Biochemist: The target is a YcgN family cysteine cluster protein from Acetobacteraceae: MTFWTQKTLAQLSNTEWESLCDGCGRCCTVRLRRANLRLLTRLGCPLLSPETGQCSDYANRHERMAHCKALNPENVGDWLPRTCAYRLVKEGKPLPEWHHLVCGDRERVHEGYSVRGWVVPMEPGMDPMKHLVGHEEG

The starting nanobody, numbered sequentially, is: QVQLVESGGGLVQSGDSLRLSCTASGRKISDLSVGWYRQAPGKRRELVADIPFDDSTNYADSVKGRFTISRDNTKDTVYLQMNSLKPEDTAVYYCNAIEFGITRVYWGKGTQVTVSS

The predicted pose of the binder on its target:
């Protein structure tokens, strides 16, 4: 059963909704908007653990980080990474082959598709414009 | 399939220099944002230096003025010139490459650098 091809985000149960996140951590990277470009950086949220690729204080993340948004079917949009499962489903696109709902393995995302190991947590005084790794339109 | 191969590590004395190389195959290095990380025993892996595809360079405070990162696109190789080495620089050094758009990330297997006092 492939619920993500049969249902809209609003139709998902809580269990189905929570199962979509692959834990890639990319939405917690620092990204900047300049004109029609989104600039991508090597930097991440101060709470993001490079060792696990996960938030180190998930319970308090919204109070500690102004940019941390609780996702819902209405606010999922193009501000999310292009590989985010919520964005892909909303856009009617397939999940990647490395996604755990496709391959059955939650560790596959950490084999080159997540922030684990390379993300640098942002510290006071860092200039994100000095840590660019790419850009995309939109 | 991108592969990253590091070379140039070894055992040296304090004050010596080493030059690390990271050679990419399967993709041109000019299409990647490359960084050097290091991990000492019992320590977290840390970014040492990076060189984005636009050749701006960044360095950890602990290595500024001593290390220089550079790129040779004709050889698909990124170098880390390490001068005035200290025992604190002892670590396994890893090459990291990020595809444009952060769609895929690659790591080398690492090269050991050991600096004796």
């Amino acid at each position: 059963m492939t619920f993500w091809t049969q249902k809209t985000l609003a139709q998902l149960s809580n269990t189905e909704w929570e199962s979509l996140c692959d834990g890639c951590g990319r939405c917690c990277t620092v990204r900047l908007r300049r004109a029609n470009l989104r600039l991508l950086t090597r930097l991440g949220c101060p709470l993001l653990s490079p060792e696990t690729g996960q938030c180190s204080d998930y319970a308090n993340r919204h109070e500690r980080m102004a940019h941390c948004k609780a996702l819902n079917p209405e606010n999922v949009g193009d501000w999310l990474p292009r590989t985010c499962a919520y964005r892909l489903v909303k856009e009617g696109k397939p999940l990647p082959e490395w996604h755990h709902l496709v391959c059955g393995d939650r560790e596959r995302v950490h084999e080159g598709y997540s922030v684990r190991g390379w993300v640098v947590p942002m510290e006071p005084g860092m200039d994100p414009m000095k840590h660019l790794v790419g850009h995309e339109e939109g | 399939q991108v592969q990253l191969v590091e070379s140039g590590g070894g055992l040296v004395q304090s004050g010596d220099s080493l030059r690390l190389s990271c050679t990419a195959s399967g993709r041109k290095i000019s299409d990647l944002s490359v960084g050097w990380y290091r991990q000492a025993p019992g320590k977290r892996r840390e970014l040492v230096a990076d060189i984005p595809f636009d050749d701006s360079t960044n360095y950890a405070d602990s290595v500024k003025g001593r290390f220089t990162i550079s790129r040779d696109n004709t050889k698909d190789t990124v170098y880390l010139q390490m001068n005035s080495l200290k025992p604190e620089d002892t670590a396994v050094y890893y090459c990291n490459a990020i595809e444009f758009g952060i769609t895929r990330v690659y790591w080398g297997k690492g090269t050991q650098v050991t600096v004796s006092s």

Structural biologist: Every structure and effect on binding here is a model's prediction, with no assay behind it.

Biochemist: What do Thr103Gly and Val105Ser do together in the nanobody's CDR3?

Structural biologist: Predicted binding is stronger, and both carry forward. Thr103 only grazed the target, whereas Gly103 hydrogen-bonds through its backbone to target Arg26. Ser105 keeps the backbone bond to target Gly112 and swaps packing against target Trp118 for a hydrogen bond. The nanobody's Ser33 also gains bonds to target Arg42 and Leu132, while its Ile102 loses packing. Either mutation could be responsible.

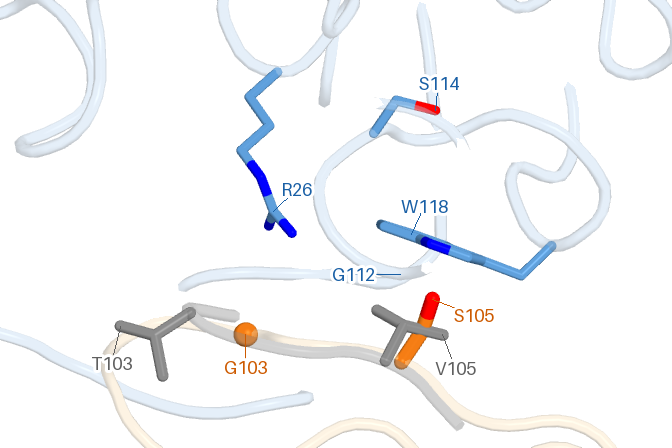
Thr103Gly and Val105Ser near target Arg26, Gly112 and Trp118, with old side chains gray, new ones orange and target residues blue. These views use one predicted model apiece and draw its polar contacts as dashes; the description keeps to bonds found in a majority of the models.

Biochemist: And Gly35Thr in CDR1 with Pro52Val in CDR2?

Structural biologist: Predicted binding is far weaker than for the best design so far, and the model cannot place the nanobody confidently. Gly35 lay beside target Arg42, and Pro52 rested against target His131 and Leu132. Threonine may crowd the arginine, or losing proline may loosen CDR2.

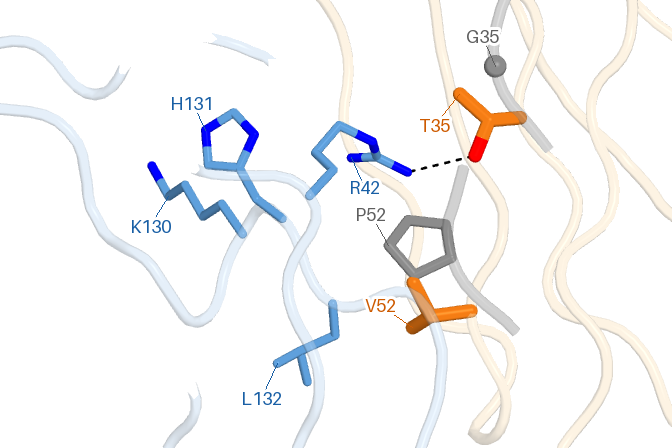
Gly35Thr and Pro52Val with target Arg42, His131 and Leu132.

Biochemist: What about Ser33Arg in CDR1?

Structural biologist: It greatly weakens predicted binding, leaving no reliable pose. Serine hydrogen-bonded to target Arg42 and the Leu132 backbone, and touched Val133. A long, positive side chain probably fits badly beside that arginine.

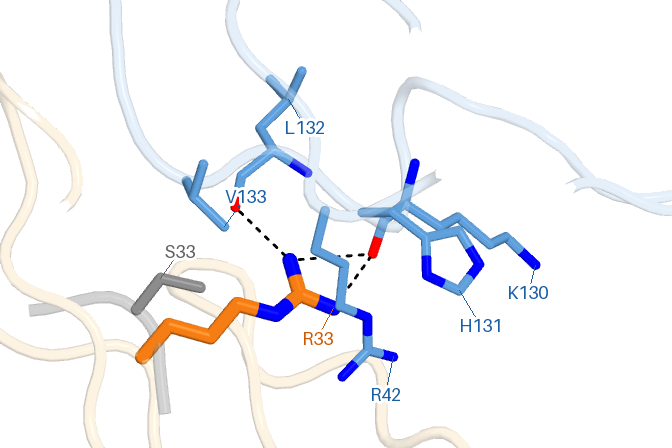
Ser33Arg with target Arg42, Leu132 and Val133.

Biochemist: Ile102Thr, in CDR3?

Structural biologist: This mutant has stronger predicted binding and becomes the best design so far. Isoleucine was only brushing target Arg26 and Thr83, and threonine makes no lasting contact. A polar residue may suit an exposed spot, but the contacts don't explain the gain.

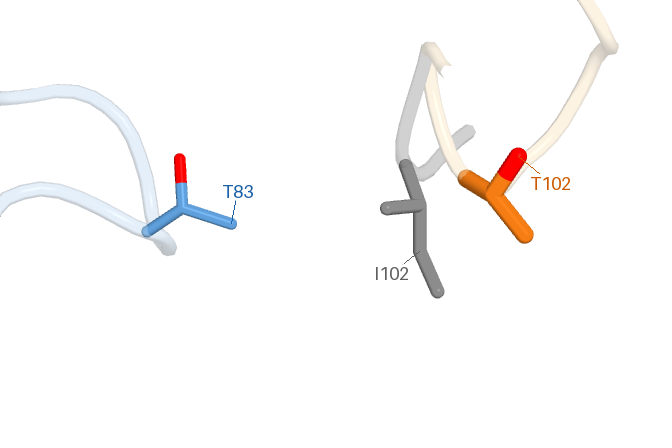
Ile102Thr with target Thr83.

Biochemist: How does Asp54Ser in CDR2 fare?

Structural biologist: Predicted binding is about the same, so Asp54 stays. Both residues merely skim the target around Met129, suggesting that the charge matters little here.

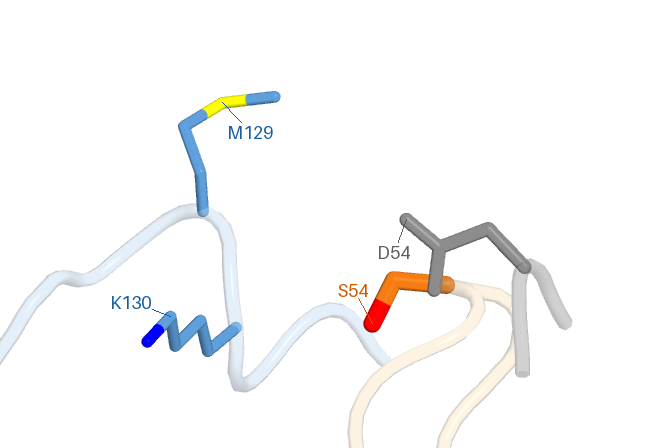
Asp54Ser with target Met129 and Lys130.

Biochemist: And Ser33Ala?

Structural biologist: It leaves predicted binding essentially unchanged and is not kept. Alanine retains the backbone bond to target Arg42 and the contact with Val133, but loses serine's other hydrogen bonds. Small size seems to matter more than the hydroxyl.

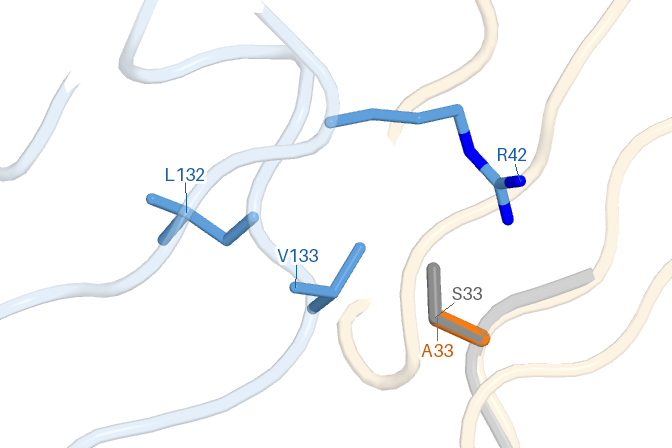
Ser33Ala with target Arg42, Leu132 and Val133.

Biochemist: What happens with Gly103His and Ser105Pro?

Structural biologist: Predicted binding hardly moves, and neither is adopted. Histidine keeps the bond to target Arg26 and reaches Leu40, His135 and Glu136. Proline lies against target Gly112 and Trp118 but, lacking an amide hydrogen, loses the backbone bond to Gly112. Gains and losses may cancel.

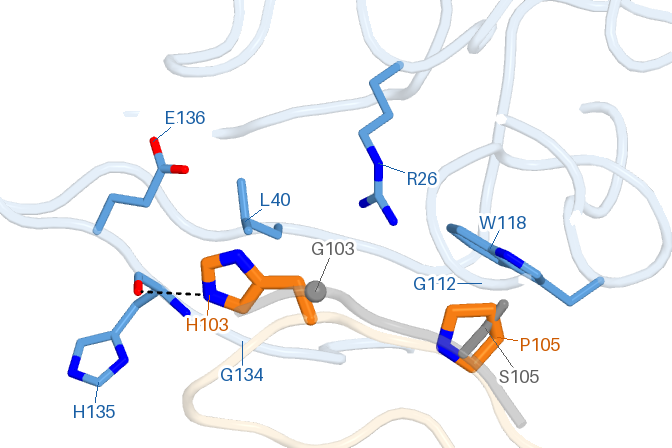
Gly103His and Ser105Pro with target Arg26, Leu40, Gly112 and Trp118.

Biochemist: Ile98Pro with Phe100Leu, both in CDR3?

Structural biologist: The pair makes predicted binding much weaker, with no trustworthy pose. Ile98 sat against target Arg42, Trp118 and Val133, and Phe100 against Gly134 and His135. Proline could disrupt that packing and bend the backbone, though leucine's share is unknown.

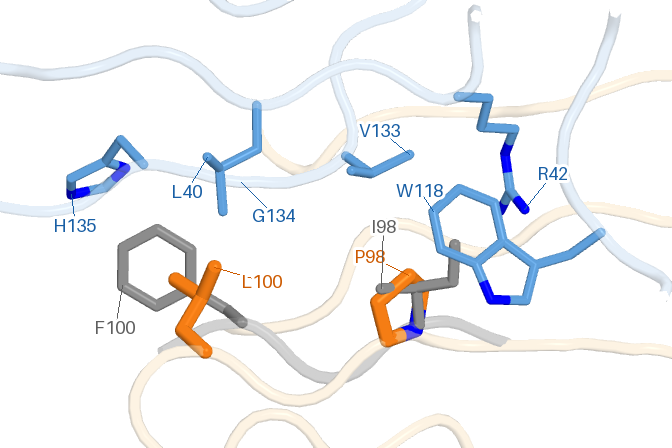
Ile98Pro and Phe100Leu with target Trp118, Val133, Gly134 and His135.

Biochemist: What if Ser33Arg comes with Gly103Gln?

Structural biologist: Predicted binding is far weaker. Arg33 bonds to the target backbone at Lys130 and Leu132 but brings its charge close to target Arg42, which loses its bond to the nanobody's Asn96. Gln103 keeps the bond to target Arg26 and adds contact with Leu40. Ser33Arg was damaging alone, so it is the likelier cause.

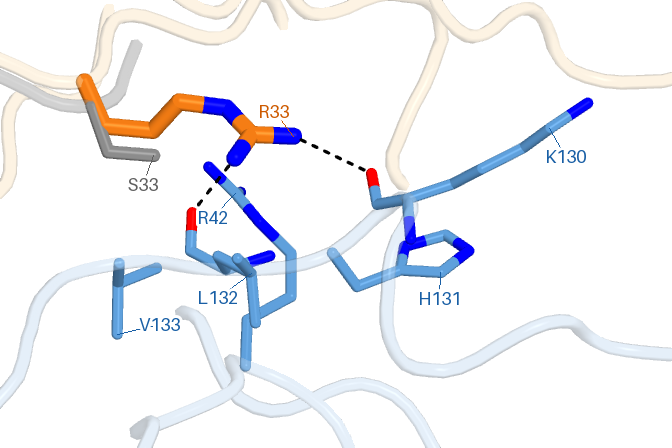
Ser33Arg with target Arg42, Lys130 and Leu132.

Biochemist: And Ser56Asp in CDR2 with Gly103Leu?

Structural biologist: The result is weaker predicted binding. Asp56 adds a salt bridge to serine's contact with target Lys130, and Leu103 touches target Leu40 while keeping the Arg26 bond. The nanobody's Asp50, however, loses its bond to target His131. The contacts don't clearly explain the decline.

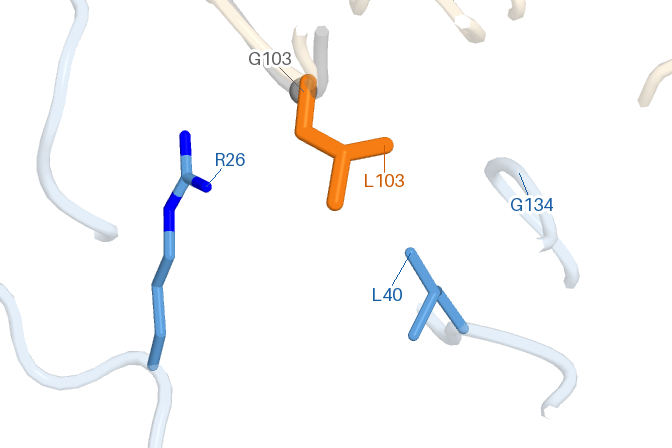
Gly103Leu with target Arg26 and Leu40.

Biochemist: Ser56Leu with Ser105Arg?

Structural biologist: Predicted binding becomes much weaker, and the pose is uncertain. Ser56 touched target Lys130, and Ser105 bonded to the target's Gly112 backbone. Arginine may be too bulky there, but leucine could also be responsible.

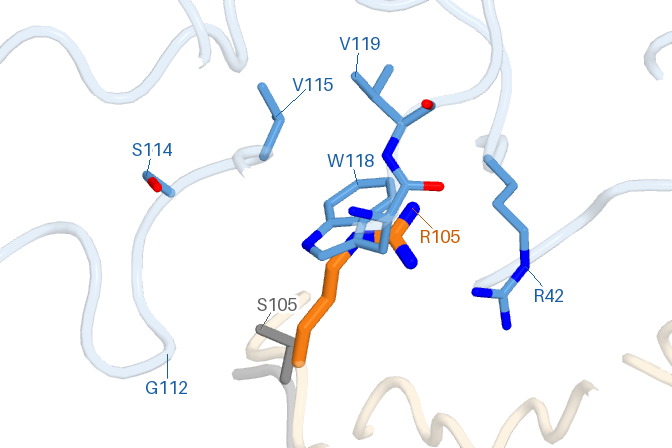
Ser105Arg, laid onto the earlier design's pose, with target Gly112 and Trp118.

Biochemist: What does Phe53Tyr do in CDR2?

Structural biologist: It makes little difference to predicted binding, so Phe53 remains. Phenylalanine grazed target Val133 and Gly134, and tyrosine grazes His135, its hydroxyl finding no hydrogen-bond partner on the target.

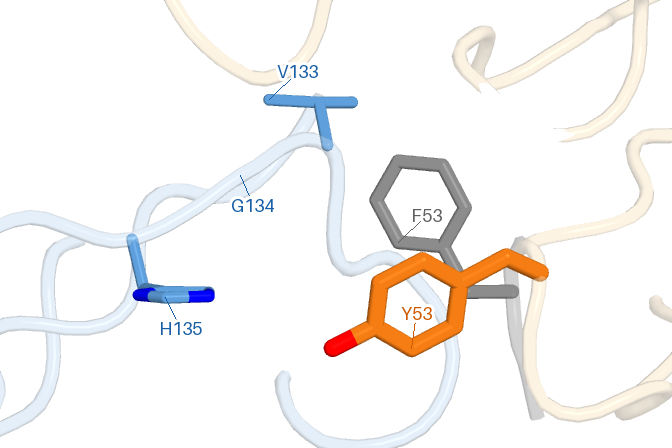
Phe53Tyr with target Val133, Gly134 and His135.

Biochemist: How about Ser33Pro with Arg104Asp in CDR3?

Structural biologist: Far weaker binding is predicted, without a dependable pose. Proline removes the hydroxyl and amide hydrogen of Ser33, which bonded to target Arg42 and Leu132. Aspartate reverses the charge and shortens a side chain that lay along target Gly112 and bonded to Tyr113. Either could hurt.

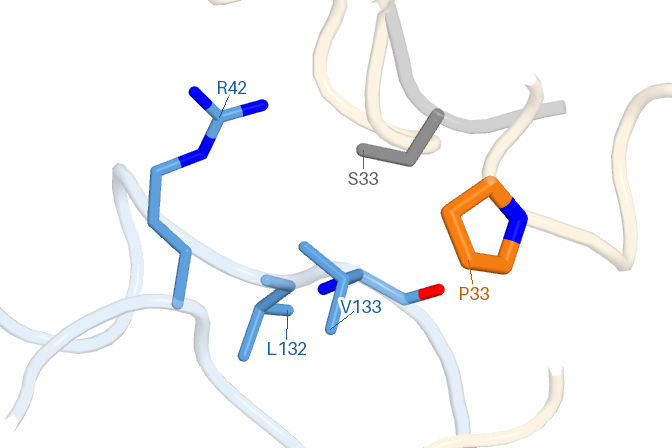
Ser33Pro with target Arg42, Leu132 and Val133.

Biochemist: And Phe100Lys?

Structural biologist: Predicted binding gets stronger, making this the best design so far. Phenylalanine rested against target Gly134 and His135, which lysine only brushes, and the nanobody's Phe53 now meets Gly134. Ser33 loses one bond to target Arg42. Lysine may suit this partly exposed edge, though no contact of its own explains the gain.

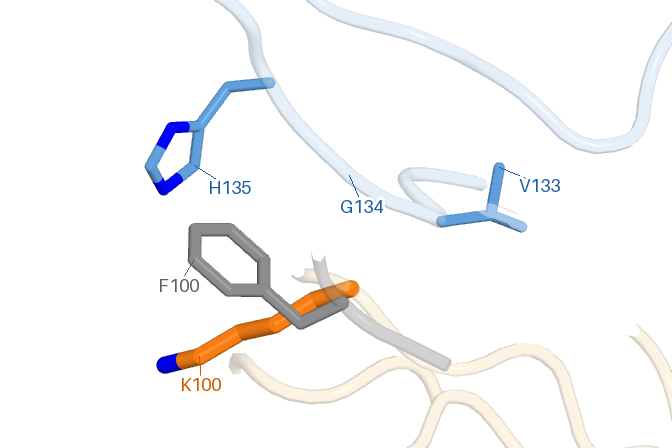
Phe100Lys with target Val133, Gly134 and His135.

Biochemist: What about Ile98Arg?

Structural biologist: Predicted binding is much weaker, and no convincing pose emerges. Isoleucine nestled against target Trp118 and Val133. Arginine would probably push a charge into that hydrophobic patch, close to target Arg42.

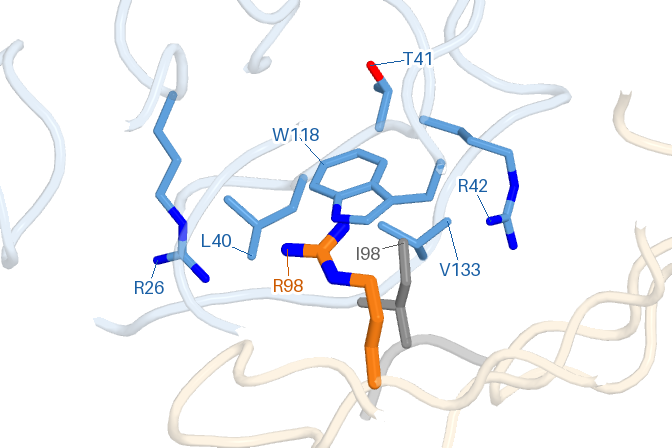
Ile98Arg with target Arg42, Trp118 and Val133.

Biochemist: And Ser33Gly with Gly103Asn?

Structural biologist: Together they greatly weaken predicted binding. Gly33 keeps the backbone bond to target Arg42 but loses Leu132 and Val133. Asn103 holds the bond to target Arg26 and touches Leu40. Since alanine was tolerated at 33, its methyl group may be the minimum needed, although asparagine could contribute to the loss.

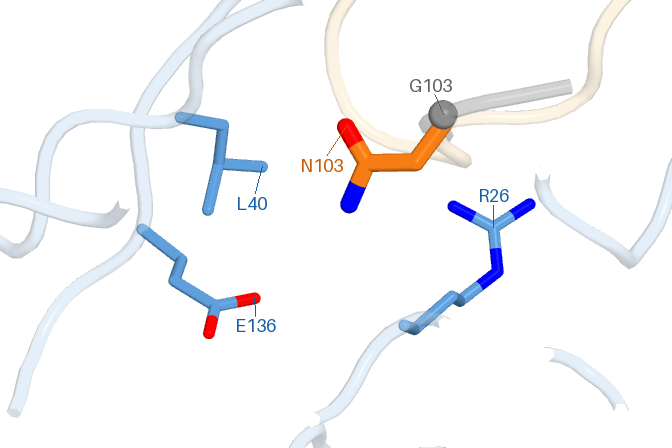
Gly103Asn with target Arg26 and Leu40.

Biochemist: Which design is best overall?

Structural biologist: The one carrying Phe100Lys, Ile102Thr, Thr103Gly and Val105Ser. Its predicted binding is far stronger than the starting nanobody's, and its interface is confidently modelled: QVQLVESGGGLVQSGDSLRLSCTASGRKISDLSVGWYRQAPGKRRELVADIPFDDSTNYADSVKGRFTISRDNTKDTVYLQMNSLKPEDTAVYYCNAIEKGTGRSYWGKGTQVTVSS

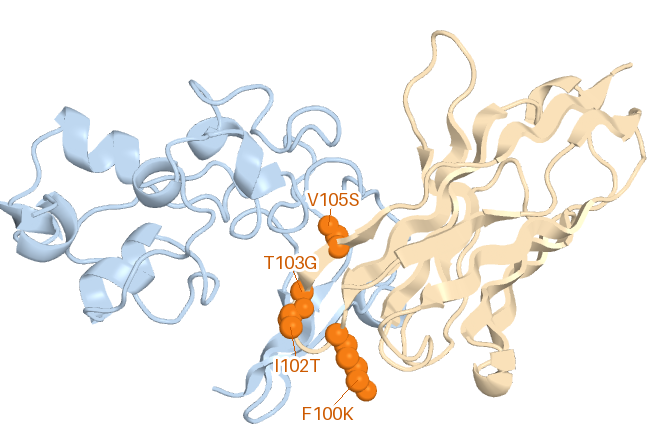
The final complex, with the target pale blue, the nanobody pale orange and changed side chains as orange spheres.

Biochemist: So what does this target want from a binder?

Structural biologist: The predictions favor polar partners around target Arg42: a salt bridge from the nanobody's Asp50 and hydrogen bonds from its Tyr37 and Asn96. Tyr37, Trp107 and hydrophobic Ile98 cover target Trp118. Pro52, Phe53, Ser56 and Asn58 follow the target from Lys130 to His135, while framework Arg44 pairs with target Glu51. Several of these were never mutated, so their importance is inferred from contacts.

On the nanobody, the predictions also favor serine or alanine at 33, lysine at 100 and threonine at 102. Gly103 and Ser105, favored as a pair, make backbone bonds to target Arg26 and Gly112. They argue against arginine at 33 or 98, near target Arg42, and against adding bulk at 103 just for extra contacts, since no mutant that does so improves predicted binding.